# Reshaping a minibinder against an aegerolysin family protein

The target is an aegerolysin family protein from Streptosporangiales, or possibly one domain of it.

Target sequence: MPSKGIARRGMRRLGSALIATGLLSAGLIASAAGASASAGAARSFFSFEVFLSNNTGCDLVLVTARLDHGEWSRRPPGRIRSGRLVSWESESNGVGTGTEGEADYITENCDPSGNNTKRIHAHWDNPAVGSNSGDAAGTDPAFRTNVVIGGGNHAGGQFTYFLPE

Its site is made mostly of strands, where aromatic and aliphatic side chains lie among arginines and a glycine-rich stretch. Our binder has 82 residues.

Starting binder: EFIEYGFWRETEFEGKKLISPNRLIVSPDKKYGTLIQSIFDGNEMYQIEKKVEISTEDDDIIVSLDGSKIIIDKDGEATIVQ

Computed backbone of the complex, before any changes:
């Protein structure tokens, strides 16, 4: 909620986008003060955190993870066990550019076993100009998908993959 | 090295109960962590970050919060106990 609520007052995750560097501080990147050191710690204008919920009945094994724009804050995991929720994040790597990427997984150890070796795909885009988007297009039709994309410069998306009823 | 765990958790935000993705980042010494709750309100994502103390019991990681527990077993499976 980017309203006047708690989250805006409680700071966005810009600092968290840099946790991979060992920083644990919460809150906004920018302390302002014009210090170049603080600018170095806080740099992405855009970020996108992908949350993937694996309800396929399968383990997922990473085949490809690539970015059309930006750089990784945290890379997709190589394996996602059945029933797990994971996340990863990309961020912009320059002024006036956004972040966009895709990840492909292949299914293993499925229940039912007929679902082995099938594609799971995620695409996300936080452009410098325009609305955020994402989709699971190209995911094998054996699975249902649900994708919820948030707005804003520091965005997230919920990608859920599951079996039909 | 820090270890991260993801799980769904019921959270109360602005008077509403929501199921949101949570991410727990555990320090290398397993004494403290950061719990990040990512709340989607239909328009934007908000994140609430809390510093938490970690305890361990039989290789389980335990976080106690507001009268409930988050228990992560040795295989990384999270259970929320009220």
């Amino acid at each position: 909620m980017p309203s006047k609520g708690i989250a805006r007052r409680g700071m966005r995750r810009l600092g968290s986008a840099l946790i991979a560097t060992g920083l644990l501080s919460a809150g906004l990147i920018a302390s302002a003060a014009g210090a170049s050191a603080s600018a170095g710690a806080a740099r992405s204008f855009f970020s996108f955190e992908v949350f993937l919920s694996n309800n396929t009945g399968c383990d997922l094994v990473l085949v490809t993870a690539r970015l059309d724009h930006g750089e990784w804050s945290r890379r997709p995991p190589g394996r996602i066990r059945s029933g797990r929720l994971v996340s990863w994040e990309s961020e912009s790597n320059g002024v006036g550019t956004g972040t966009e990427g895709e990840a492909d997984y292949i299914t293993e150890n499925c229940d039912p076993s007929g679902n082995n070796t099938k594609r799971i795909h995620a695409h996300w885009d936080n452009p410098a100009v325009g609305s955020n988007s994402g989709d699971a297009a190209g995911t094998d039709p054996a699975f249902r998908t649900n994708v919820v994309i948030g707005g804003g410069n520091h965005a997230g998306g919920q990608f859920t993959y599951f079996l039909p009823e | 090295e820090f270890i991260e765990y993801g799980f769904w958790r019921e959270t109360e935000f602005e008077g509403k109960k929501l199921i949101s993705p949570n991410r727990l980042i555990v320090s290398p010494d397993k004494k403290y962590g950061t719990l990040i709750q990512s709340i989607f309100d239909g328009n934007e994502m908000y994140q609430i970050e809390k510093k938490v103390e970690i305890s361990t019991e039989d290789d389980d990681i335990i976080v106690s919060l507001d009268g409930s527990k988050i228990i992560i077993d040795k295989d990384g499976e999270a259970t929320i106990v009220q």

At the outset, the binder's Pro21, Ser38, Phe40 and Met45 gather around the target's Phe51, while its Glu4 and Glu77 pair with the target's Arg74 and Arg84. Every structure and every change in binding here comes from computation, not experiment. Each step makes one or more swaps in the template, the best design so far.

## 1. Phe7→His, Phe40→Tyr and Lys51→His

Does this trio sacrifice binding strength? Yes, predicted strength falls sharply.

In the template, Phe40 rests against the target's Phe51, Gly156, Gly157 and Gln158. The binder's Phe7 only grazes the target's Leu85, and its Lys51 has no lasting partner. The variant has no reliable placement on the target. Tyrosine's hydroxyl may fit poorly in a snug patch, but the three swaps cannot be judged separately.

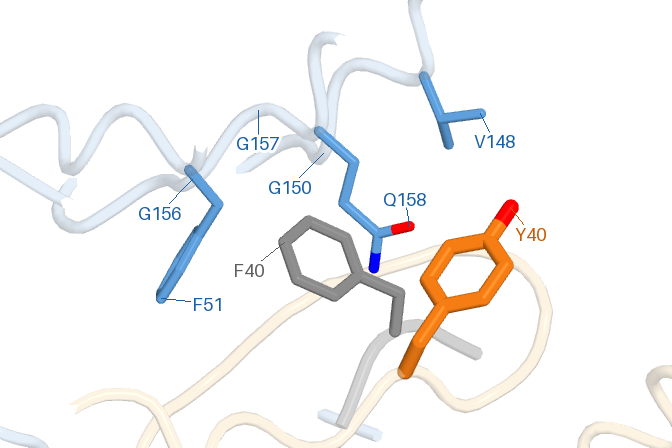
Phe40→Tyr on the template's pose near the target's Phe51 and Gly156 to Gln158, with the old side chain gray, the new one orange and target residues blue. These views use one predicted model apiece and draw its polar contacts as dashes; the discussion ignores those that don't recur across predictions.

## 2. Lys50→Tyr

Would you expect this variant to bind less or more avidly than the template? Far less avidly, by the prediction.

The binder's Lys50, on its fourth strand, has no regular contact with the target, yet with tyrosine there the complex cannot be modelled with confidence. The contacts do not explain the loss.

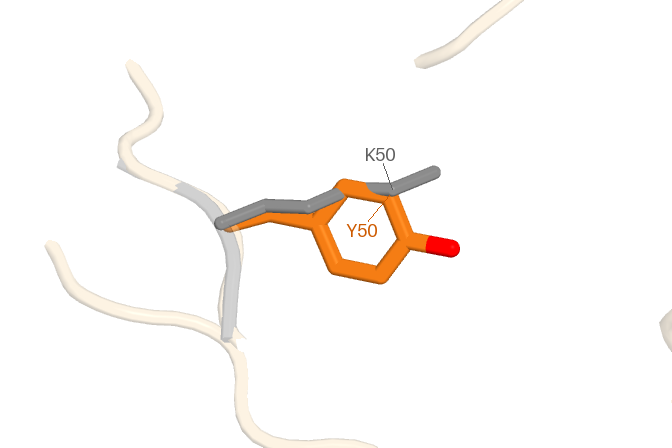
Lys50→Tyr on the template's pose, with no target residue near enough to draw.

## 3. Pro21→Ile, Phe40→Ile and Glu44→Phe

Is this variant better, worse or the same for binding? It is predicted to be much worse.

The binder's Pro21 and Phe40 both lean on the target's Phe51, while its Glu44 brushes the target's Arg12, Gly151 and Gly152. No dependable pose survives the swaps. Isoleucine is hydrophobic but branched, so it may be a poor substitute for either ring, though no single swap can be blamed.

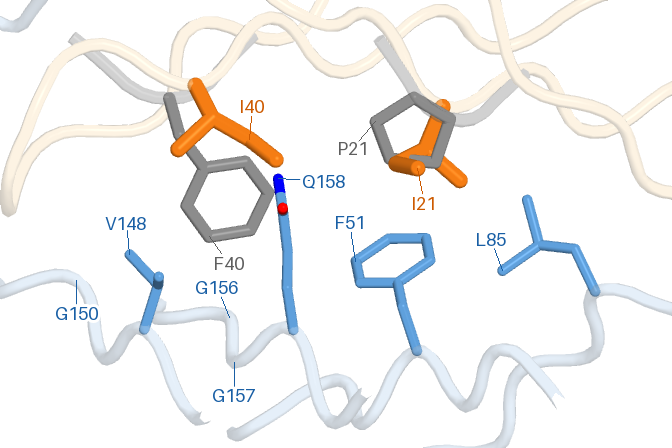
Phe40→Ile and Pro21→Ile on the template's pose, with the target's Phe51, Leu85 and Gln158.

## 4. Glu4→His

Does this swap leave binding unchanged? No, computed binding drops steeply.

Glu4, on the binder's first strand, forms a salt bridge with the target's Arg74. Histidine has no negative charge to offer, and the variant finds no convincing pose. The acid may matter all the more because the binder's own Arg23 sits close to that same arginine.

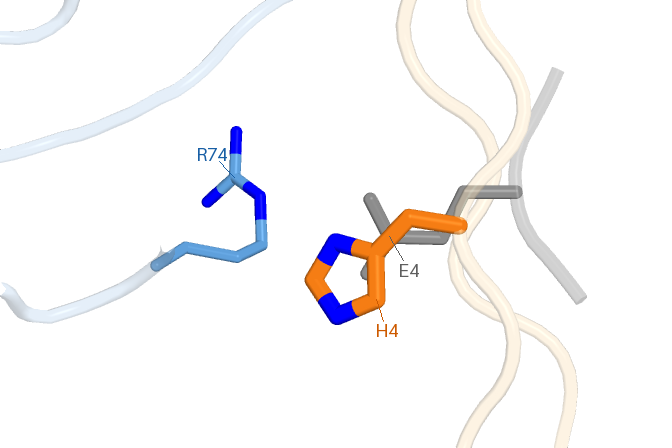
Glu4→His beside the target's Arg74.

## 5. Phe40→Thr

Is this variant likely to gain or lose affinity? It is expected to lose a great deal.

Here the binder's position 40, on the third strand, changes alone, and that is enough to leave the pose uncertain. Small, polar threonine probably cannot span the target's Phe51 and the backbone at Gly156 and Gly157. Glycines leave a flat, exposed surface that suits an aromatic ring.

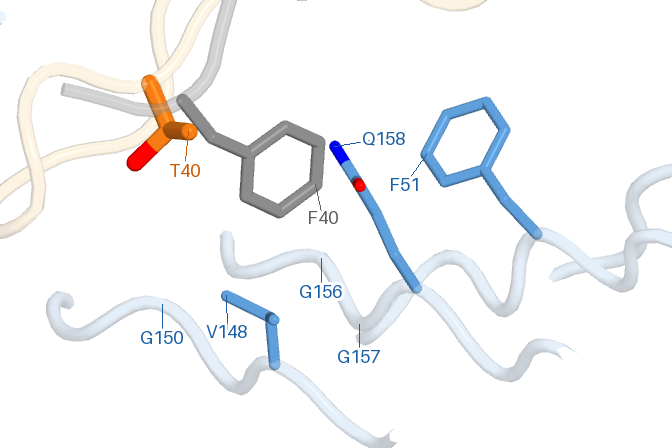
Phe40→Thr on the template's pose, facing the target's Phe51, Gly156, Gly157 and Gln158.

## 6. Phe7→Leu, Phe40→Gly and Glu49→Asp

Is this variant predicted to bind more strongly? No, it appears to bind far more weakly.

The binder's Phe7 is marginal to the interface and its Glu49 has no steady partner, but glycine at 40 removes the whole ring from the target's Phe51. No trustworthy pose remains. Given step 5, the missing ring is the likeliest cause, although the other swaps may contribute.

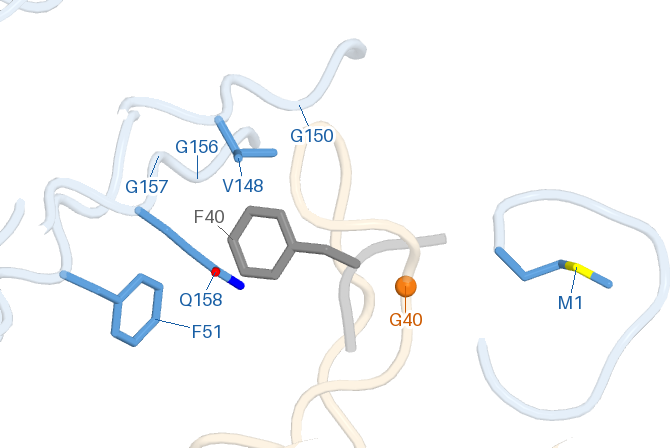
Phe40→Gly on the template's pose, near the target's Phe51, Val148 and Gly156 to Gln158.

## 7. Tyr46→Phe

Does removing this hydroxyl cost binding strength? No, predicted strength is about preserved.

The binder's Tyr46, on the fourth strand, just skims the target's Arg12. Phenylalanine makes no consistent contact, and the pose shifts. The hydroxyl seems to contribute little, and with no gain the template stays.

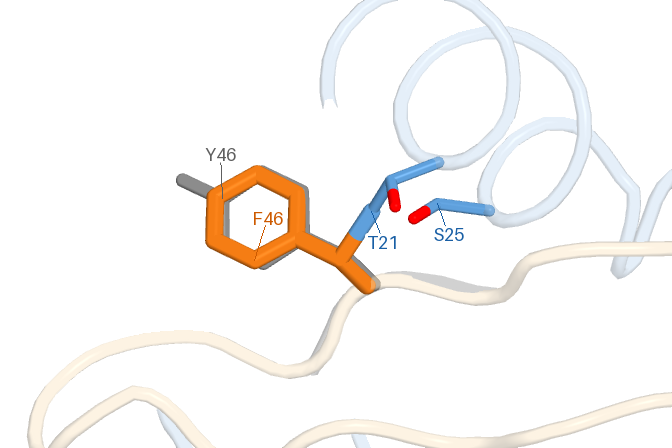
Tyr46→Phe on the variant's pose, with the target's Thr21 and Ser25.

## 8. Pro21→Ile, Ser38→Asn and Tyr46→Leu

Does this variant bind less or more avidly than the template? Much less avidly, as modelled.

The binder's Pro21 and Ser38 both touch the target's Phe51, whereas its Tyr46 is peripheral. The variant cannot be placed reliably. Larger side chains at 21 and 38 may crowd the target's ring, but neither is tested alone.

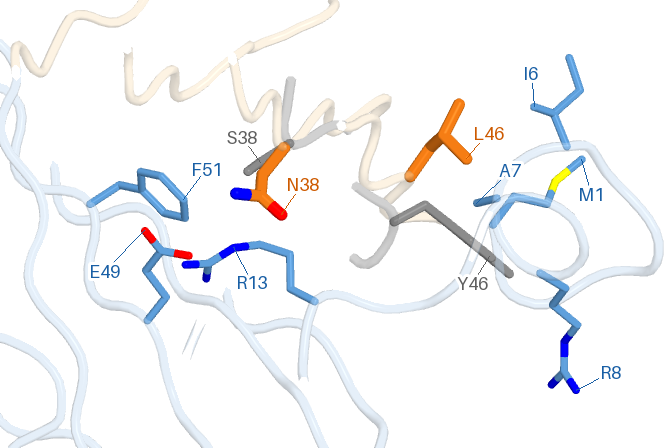
Tyr46→Leu and Ser38→Asn on the template's pose, with target residues including Arg8, Arg13, Glu49 and Phe51.

## 9. Ile48→Leu

Can you tell whether this variant is better, worse or the same? Its predicted binding is better.

The binder's Ile48, on the fourth strand, has no persistent contact. Leucine, equal in size but branching farther from the backbone, reaches the target's Ala30 as the pose shifts. That small hydrophobic contact may help, or the adjusted pose may. Leu48 enters the template.

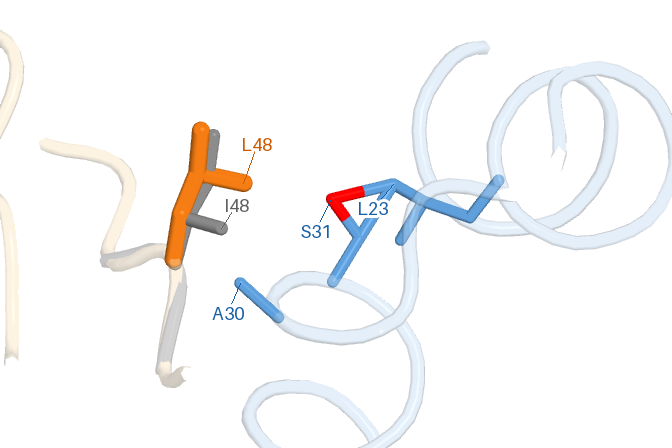
Ile48→Leu on the variant's pose, near the target's Leu23, Ala30 and Ser31.

## 10. Gly6→Tyr

Is binding left unchanged? No, predicted binding goes up.

Gly6, on the binder's first strand, hardly reaches the target's Leu85. Tyrosine lies along the target's Leu85, Val86 and Ser87 and hydrogen-bonds to its Arg74. A ring with a polar tip plausibly suits a strand surface bordered by arginine, though the binder also takes a different pose, so the gain may not be purely local. Tyr6 is carried forward alongside Leu48.

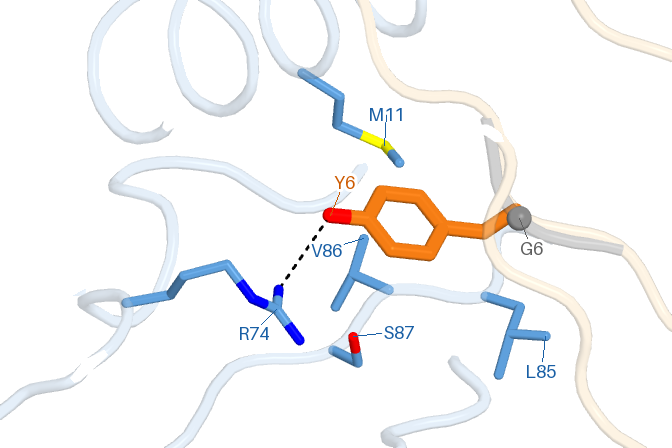
Gly6→Tyr on the variant's pose, with the target's Arg74, Leu85, Val86 and Ser87.

## 11. Glu49→Ile

Should we expect affinity to be gained or lost? The prediction is a loss.

The binder's Glu49 has no stable partner, and isoleucine only glances off the target's Gly34 and Ala35 in a shifted pose. Perhaps a hydrophobic group with so little to cover is a poor trade for a charge, but the contacts leave the cause open. Glu49 stays.

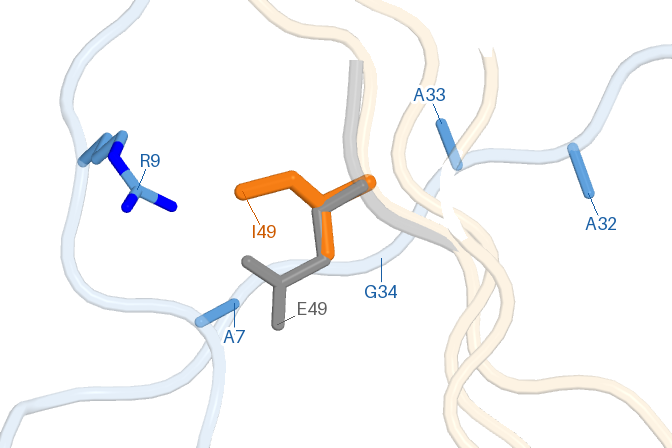
Glu49→Ile on the variant's pose, near the target's Arg9, Ala33 and Gly34.

## 12. Ile3→Tyr, Glu4→Met and Arg23→Trp

Does the model have this variant binding more strongly? No, far more weakly.

In the template, Ile3 is free of the target, Glu4 touches the target's Leu24 and pairs with its Arg74, and Arg23 lies against that arginine despite their like charges. The variant has no credible pose. Tryptophan would remove the repulsion, but methionine gives up the salt bridge. That echoes step 4 without isolating the cause.

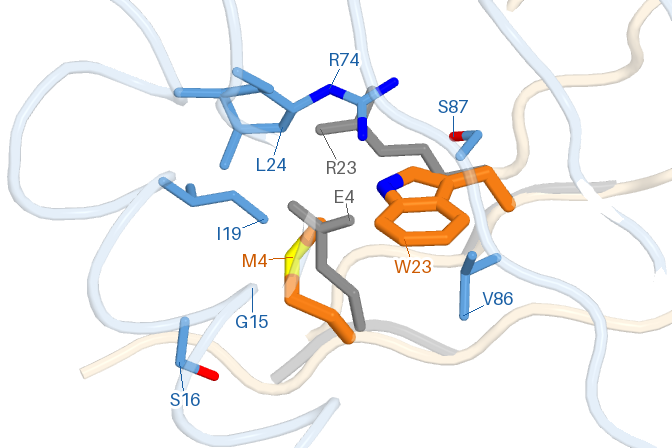
Arg23→Trp and Glu4→Met on the template's pose, around the target's Leu24, Arg74 and Ser87.

## 13. Asp73→Tyr

Does this swap give up binding strength? Yes, a large amount in the prediction.

The binder's Asp73, on the sixth strand, holds no steady contact, yet the variant cannot be positioned with any certainty. No lost contact accounts for this. The swap might disturb the neighbouring loop, where the binder's Asp75 makes a backbone hydrogen bond with the target's Arg84.

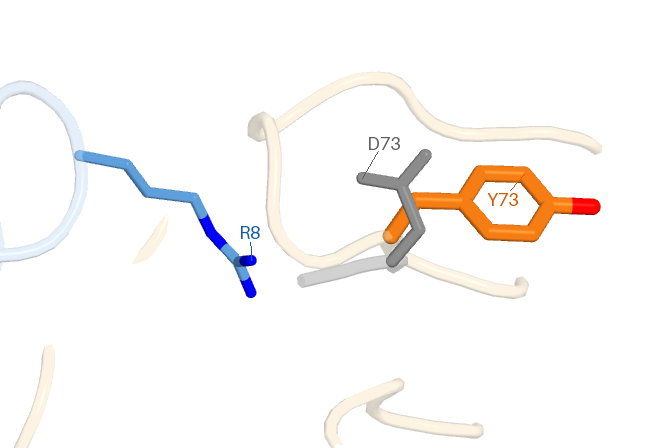
Asp73→Tyr on the template's pose, near the target's Arg8.

## 14. Asn43→Gly

Will this variant bind less or more avidly? Less avidly, the computation says.

The binder's Asn43 sits in a loop and hydrogen-bonds, backbone to backbone, with the target's Gly151. Glycine keeps that bond while the pose shifts, so the listed contacts give no reason for the decline. The template keeps asparagine at this step.

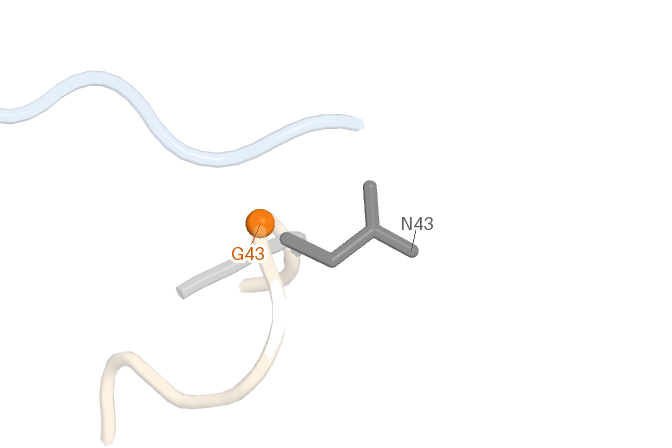
Asn43→Gly on the variant's pose, with no target residue close enough to show.

## 15. Asn43→Gly, Glu44→Gln and Glu77→Asp

Is this combination better, worse or the same as the template? Better, in predicted binding.

Each position keeps its contact: the binder's Gly43 bonds to the backbone of the target's Gly151, Gln44 rests on that same glycine, and Asp77 retains the salt bridge to the target's Arg84. The pose shifts, however, and the binder's Phe40 now also reaches the target's Val148 and Ile149. That broader packing may explain the gain.

Since Gly43 alone does worse, the benefit seems to need one or both of its companions. All three swaps join the template.

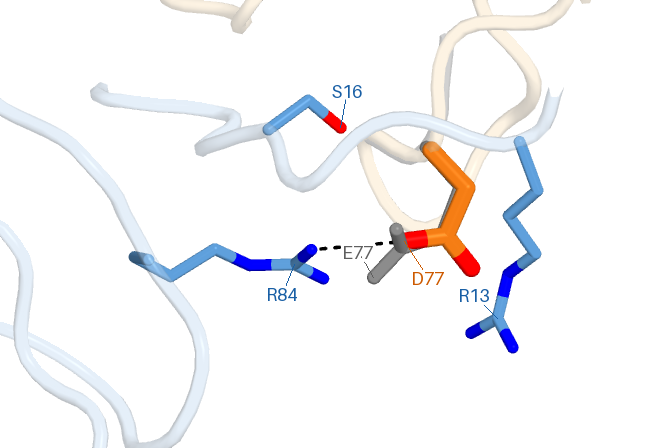
Glu77→Asp on the variant's pose, with the target's Arg13, Ser16 and Arg84.

## 16. Ile3→Asn

Does binding stay where it was? Yes, as predicted it is roughly unchanged.

Neither side chain at this position on the binder's first strand engages the target steadily, which may be why a polar residue is tolerated. The pose differs without any clear benefit, so Ile3 stays.

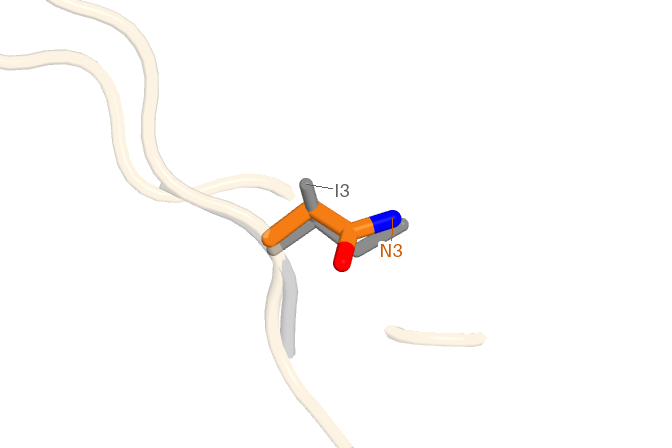
Ile3→Asn on the variant's pose, with no target residue within drawing range.

## What this target asks of a binder

The best design comes from step 15 and carries Gly6→Tyr, Asn43→Gly, Glu44→Gln, Ile48→Leu and Glu77→Asp. It is predicted to bind far better than the start, with a confidently modelled interface.

Final binder: EFIEYYFWRETEFEGKKLISPNRLIVSPDKKYGTLIQSIFDGGQMYQLEKKVEISTEDDDIIVSLDGSKIIIDKDGDATIVQ

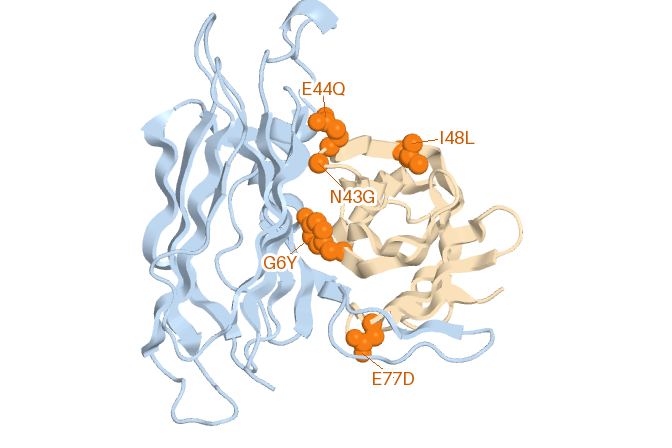
The whole final complex, with the target pale blue, the binder pale orange and side chains that differ from the start as orange spheres.

The predictions favor phenylalanine at binder position 40, covering the target's Phe51 and the stretches from Val148 to Gly150 and Gly156 to Gln158, with compact Pro21 and Ser38 beside it. They favor tyrosine at 6 for the target's Leu85 to Ser87 and Arg74, with the binder's Trp8 also resting on Leu85. Leucine is preferred at 48, although its contact with the target's Ala30 is not part of the final interface.

Around this core, the models pair binder acids with target arginines: Asp77 with Arg84, and Glu10 with Arg12. Glu4 is worth keeping too, since both variants lacking it fare badly, even though its salt bridge is absent from the final contacts. The binder's loop meets the target's Gly151 through its backbone, and glycine at 43 is favored only in the company of Gln44 and Asp77.

The predictions argue against replacing the binder's Phe40, removing the charge at 4, or putting isoleucine at 49 or tyrosine at 50 or 73. Those last three positions show that a residue with no steady target contact is not necessarily free to change.